A minibinder against the peptidase S59 domain of rat Nup98-Nup96

The binder covers a surface made mostly of strands and loops on the peptidase S59 domain of the rat nuclear pore complex protein Nup98-Nup96. Tyrosines and an isoleucine lie there among polar and charged side chains.

Target sequence: KVGYYTIPSMDDLAKITNEKGECIVSDFTIGRKGYGSIYFEGDVNLTNLNLDDIVHIRRKEVIVYVDDNQKPPVGEGLNRKAEVTLDGVWPTDKTSRCLIKSPDRLADINYEGRLEAVSRKQGAQFKEYRPETGSWVFKVSHF

Starting 70-residue binder: SMKVQLVQETRKSSIFQVDYGDAVIIAAYYKISEGIEVAGKENITKEQVERIREELRQALKREYRRRAAQ

The predicted pose of the binder on its target:
Amino acid sequence: KVGYYTIPSMDDLAKITNEKGECIVSDFTIGRKGYGSIYFEGDVNLTNLNLDDIVHIRRKEVIVYVDDNQKPPVGEGLNRKAEVTLDGVWPTDKTSRCLIKSPDRLADINYEGRLEAVSRKQGAQFKEYRPETGSWVFKVSHF
Amino acid sequence: SMKVQLVQETRKSSIFQVDYGDAVIIAAYYKISEGIEVAGKENITKEQVERIREELRQALKREYRRRAAQ
Repeated sequence: KVGYYTIPSMDDLAKITNEKGECIVSDFTIGRKGYGSIYFEGDVNLTNLNLDDIVHIRRKEVIVYVDDNQKPPVGEGLNRKAEVTLDGVWPTDKTSRCLIKSPDRLADINYEGRLEAVSRKQGAQFKEYRPETGSWVFKVSHF
Repeated sequence: SMKVQLVQETRKSSIFQVDYGDAVIIAAYYKISEGIEVAGKENITKEQVERIREELRQALKREYRRRAAQ
């Protein structure tokens, strides 16, 4: 898919794949340039996973497993503990219809606090907001 | 001119977006080996890899200084 990437790269993942077709990767990251990334700490079993079908990263949104019928038990595949970063997340000034990117203005409206509240409402653990890139970082126990 | 932005911090690496000429490259800088991994297949020379590595090393230093100032 356009703009998506993995670390380790897809070529390196092929090198890790054993004779039985098993692919177990340490500290796997999948992302979309300009939108965000998902970091999976520890060993991740990627065997037979179609990453293009499973992972979708959009502005202010991440979807891992589109259909609940495709979602494995917690702890398997990509339905597990992860750290999500969503980039380009800035509020819009309703009057001017421009994005509010100034760190001082973001602090004045407590935008980080708003993102923490949104994270908590969705069952995630807020970690960080980096206003320079609009990066909203939170942890999930599963998807 | 080369611009770098931190994308993701992991236990073993710091992943950056690198604007290099007309290309947008994703590269991981591995903290222990100090090697880099460029996402996808790029036609990149050893000289270009070393230039990227040094820029990521400097970018990581800037990030650590930024965190220390908070």

All structures and binding outcomes here are computed, not measured. Each design edits the baseline, the best binder so far, and is compared with it. Residues belong to the binder unless assigned to the target.

1. Note: glutamine 8 to lysine is expected to weaken the complex. Gln8, in strand 1, hydrogen-bonds to target Ser37 and Thr85 and rests against target Tyr39. Lysine may be unable to replace the amide's bonds, but its complex is too uncertain to inspect. The baseline stays.

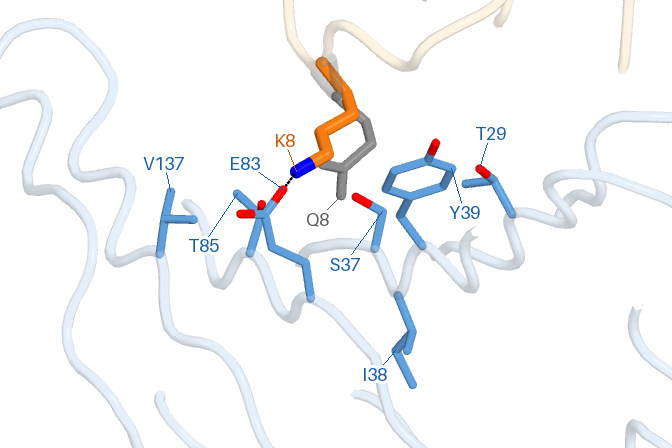
Glutamine 8 (gray) to lysine (orange), with target Ser37, Tyr39, Glu83 and Thr85 in blue. The close-ups each come from a single predicted structure, whose polar contacts are dashed; the description keeps to bonds found in a majority of the models.

2. Logged glutamine 8 to arginine. Predicted affinity: worsened. Arg8 keeps glutamine's partners and adds a salt bridge to target Glu83, but Arg11 loses its backbone hydrogen bond to target Tyr39. The longer side chain may disturb the neighboring loop, outweighing new bonds here and elsewhere. Gln8 stays.

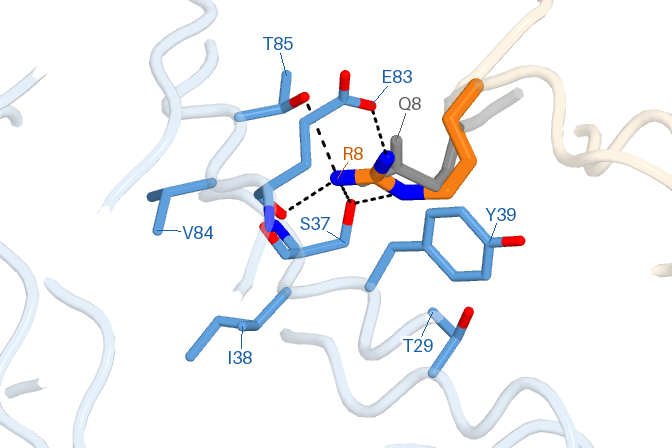
Glutamine 8 to arginine, with target Ser37, Tyr39, Glu83 and Thr85.

3. If the binder is edited from threonine 10 to asparagine, it is predicted to bind less strongly. Either loop residue lies against target Tyr39, but Gln8 trades its hydrogen bonds with target Ser37 and Thr85 for bonding to target Glu83. Branched threonine, which is retained, perhaps helps position Gln8.

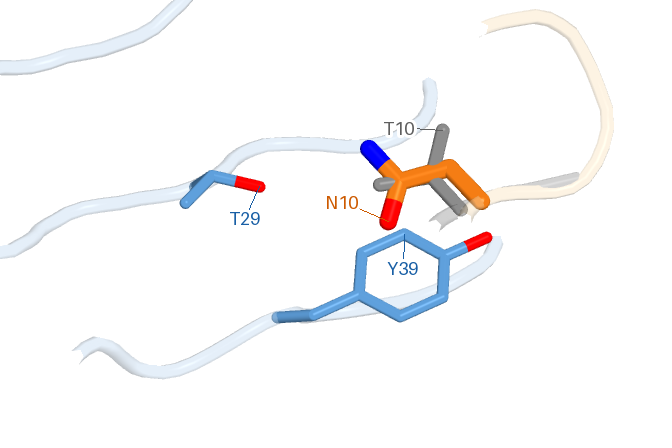
Threonine 10 to asparagine, beside target Thr29 and Tyr39.

4. The short version for arginine 11 to lysine, valine 24 to glutamine and alanine 39 to threonine: little change in predicted binding. Lys11 preserves the loop's salt bridge to target Glu41. In strand 3, Gln24 keeps the backbone hydrogen bond to target Lys33. In strand 4, Thr39 only grazes target Tyr5, where alanine packs, though new hydrogen bonds nearby may compensate. None is carried forward.

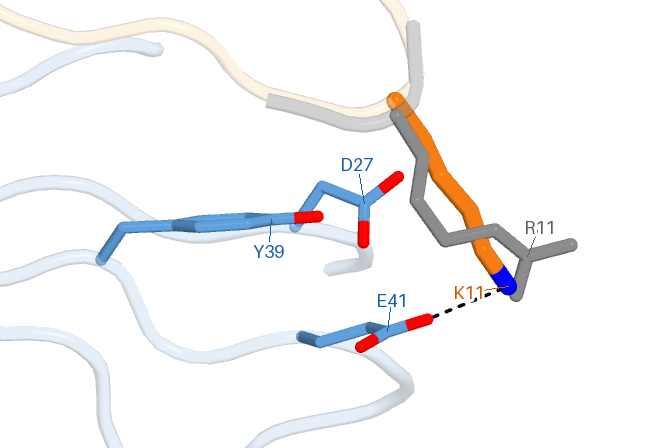
Arginine 11 to lysine, with target Asp27, Tyr39 and Glu41.

5. Note: arginine 11 to asparagine is expected to weaken the complex. The backbone bond to target Tyr39 survives, but a hydrogen bond replaces the salt bridge to target Glu41. Losing that charge pairing may be the cost in this baseline, which stands.

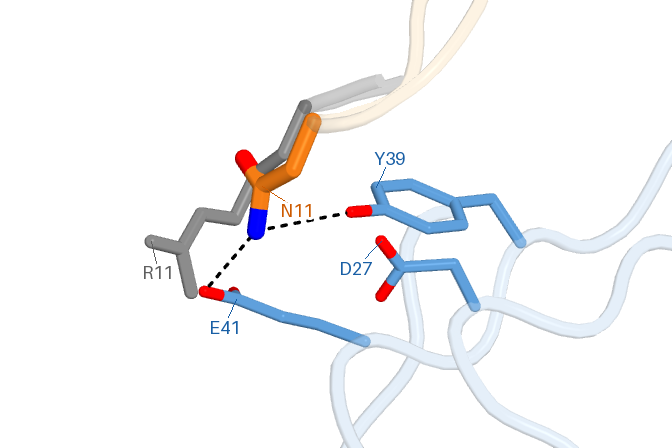
Arginine 11 to asparagine, with target Asp27, Tyr39 and Glu41.

6. Logged glutamate 9 to methionine, isoleucine 26 to valine and tyrosine 30 to phenylalanine. Predicted affinity: worsened. Glu9 and Tyr30 hardly reach the target, whereas Ile26, in strand 3, sits against target Tyr5 and Lys33. Shortening it could loosen that packing, but the edits are not separated and the binder cannot be placed reliably. All are dropped.

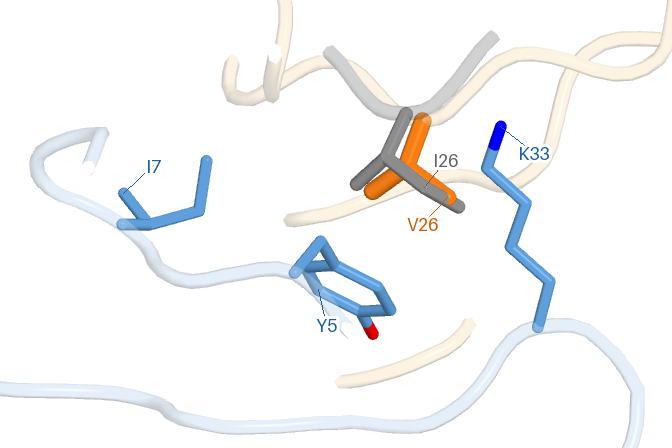
Isoleucine 26 to valine, near target Tyr5, Ile7 and Lys33.

7. Edited from isoleucine 15 to valine, the binder is predicted to bind less strongly. Ile15, in strand 2, spans target Ile7 and Thr29, while valine reaches only the former. The extra carbon probably helps fill this space, and Ile15 stays.

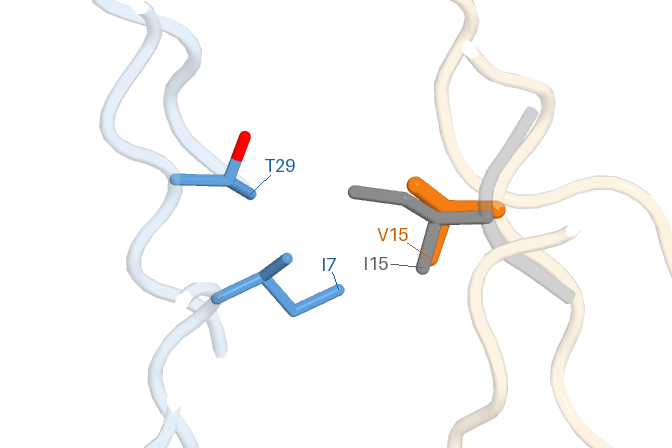
Isoleucine 15 to valine, with target Ile7 and Thr29.

8. The short version for leucine 6 to phenylalanine, glycine 40 to tyrosine and lysine 46 to glutamate: far better predicted binding. In strand 1, Phe6 lies against target Arg130, which leucine only brushes. In strand 4, Tyr40 covers target Gly3, Tyr5 and Lys33, where glycine offers no side chain. Position 46, in helix 1, makes no lasting contact either way. Val7 gains a backbone bond to target Arg130, while Val24 loses its own to target Lys33. The rings plausibly help by burying more surface, though no edit is isolated. This becomes the baseline.

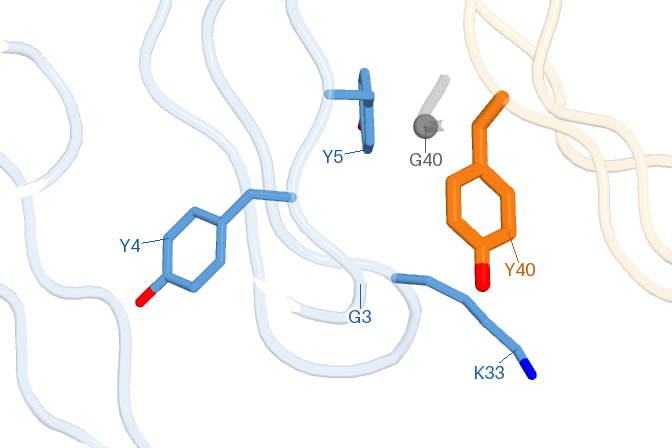
Glycine 40 to tyrosine, with target Gly3, Tyr5 and Lys33 and the old binder laid onto the new pose.

9. Note: alanine 39 to tyrosine is expected to weaken the complex greatly. Alanine fits against target Tyr5 and Ile7; the ring instead meets target Ile7, Pro8 and Ser9. Gln8 loses its bonds to target Ser37 and Thr85, and Arg11 its backbone bond to target Tyr39, suggesting that the bulk shifts the binder. Ala39 stays.

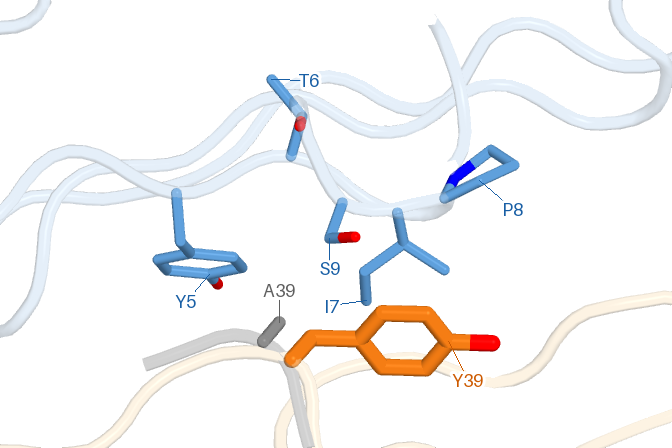
Alanine 39 to tyrosine, alongside target Tyr5 through Ser9.

10. Logged glutamine 48 to glutamate. Predicted affinity: slightly improved. Neither residue at this helix 1 position touches the target consistently, so contacts do not explain the gain. The edit joins the baseline.

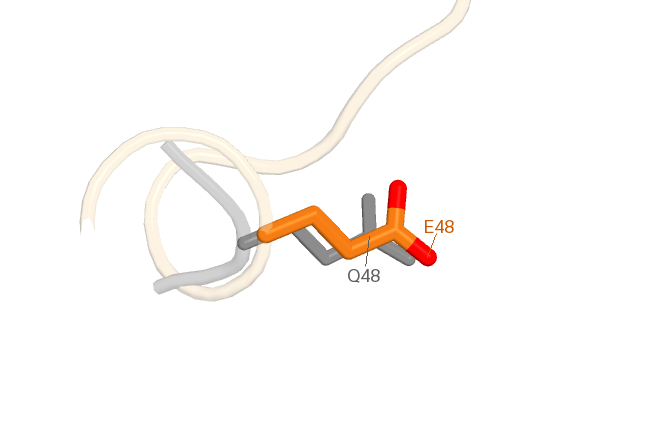
Glutamine 48 to glutamate, with no target residue near enough to draw.

11. If the edits are valine 7 to serine, lysine 12 to tyrosine and glutamine 17 to arginine, the binder is predicted to bind less strongly. Ser7 keeps the backbone bond to target Arg130, Tyr12 meets target Asp27 more fully than lysine, and Arg17 remains at the fringe. However, Gln8 loses its contacts with target Tyr39, Glu83 and Thr85, a possible cause that cannot be traced to one edit. The baseline stands.

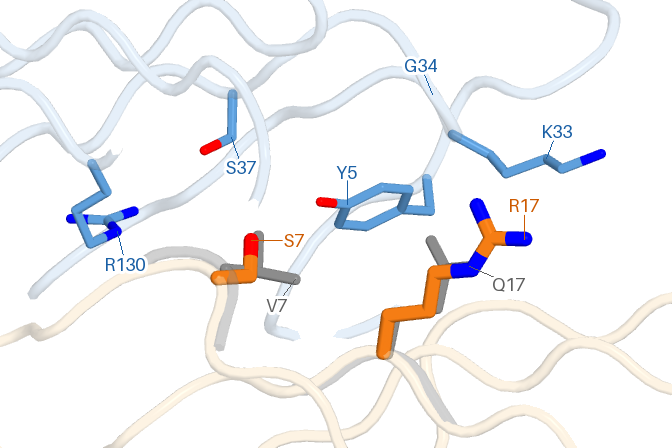
Valine 7 to serine and glutamine 17 to arginine, with target Lys33, Gly34 and Arg130.

12. The short version for glutamine 17 to serine: worse predicted binding. Gln17, in strand 2, skims target Lys33 and Gly34, and serine gives up even that. Gln5 also parts from target Thr133. These small losses explain the result only tentatively. Gln17 stays.

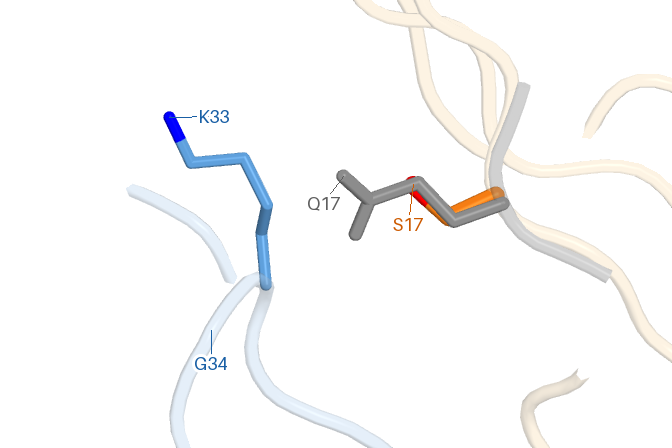
Glutamine 17 to serine, near target Lys33 and Gly34.

13. Note: isoleucine 15 to tyrosine, glutamate 37 to valine and tyrosine 40 to threonine are together expected to weaken the complex greatly. No dependable model of the interface emerges. Tyr15 might crowd target Ile7, Val37 cannot make glutamate's hydrogen bond to the backbone of target Ser9, and Thr40 lacks the ring that covers target Tyr5. Any could contribute, and none is kept.

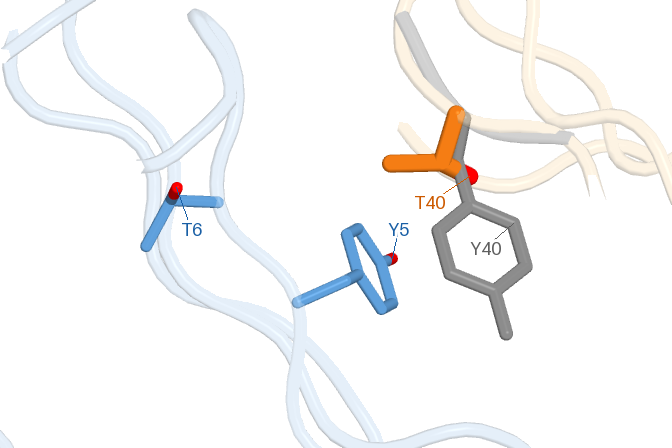
Tyrosine 40 to threonine, with target Tyr5 and Thr6 and the old binder laid onto the new pose.

14. Logged arginine 11 to tyrosine. Predicted affinity: slightly improved. In this baseline Arg11 no longer pairs with target Glu41, so its charge is probably expendable. Tyr11 keeps the backbone bond to target Tyr39, while Thr10 and the backbones of Tyr11 and Lys12 gain hydrogen bonds to target Asp27. The benefit seems to come from how the loop settles. The edit is kept.

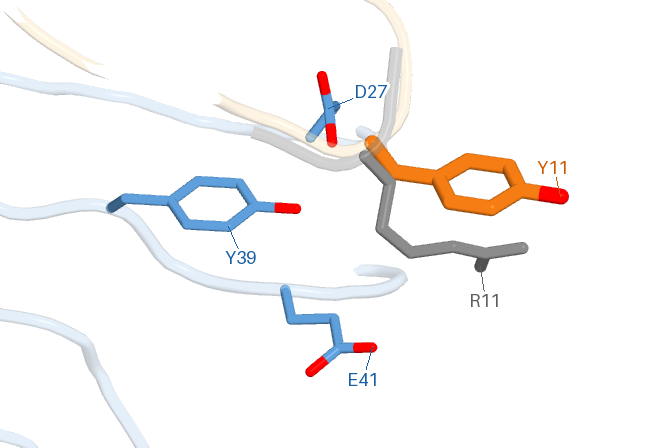
Arginine 11 to tyrosine, with target Asp27, Tyr39 and Glu41.

Design 14 is the best overall, carrying Phe6, Tyr11, Tyr40, Glu46 and Glu48. Its interface is modelled confidently, and its predicted binding is far better than the starting binder's.

Final sequence: SMKVQFVQETYKSSIFQVDYGDAVIIAAYYKISEGIEVAYKENITEEEVERIREELRQALKREYRRRAAQ

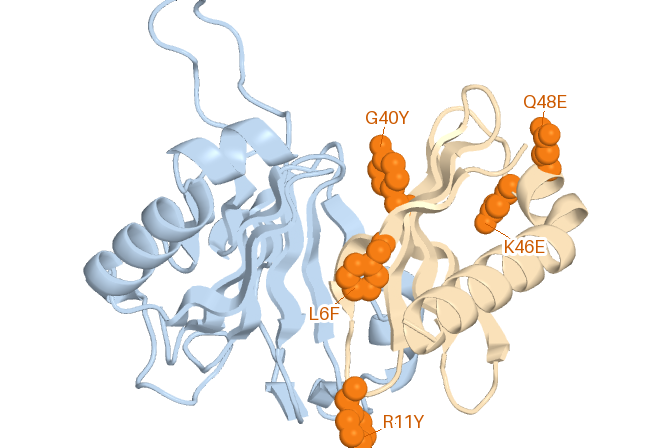
The final complex, with the target pale blue, the binder pale orange and side chains changed from the start as orange spheres.

The predictions favor a binder that covers target Tyr5 and Ile7 with fitted side chains: isoleucines at 15 and 26, and small residues at 28 and 39. Aromatic rings at 6 and 40, against target Arg130 and Tyr5 respectively, accompany the largest gain, though their separate worth is unknown. On the polar side, the predictions favor glutamine at 8, bonded to target Ser37, Glu83 and Thr85, threonine at 10, and a loop whose backbone meets target Asp27 and Tyr39. They argue against long positive side chains at 8, asparagine at 10 or 11, shorter residues at 15 or 17, and a bulky ring at 39.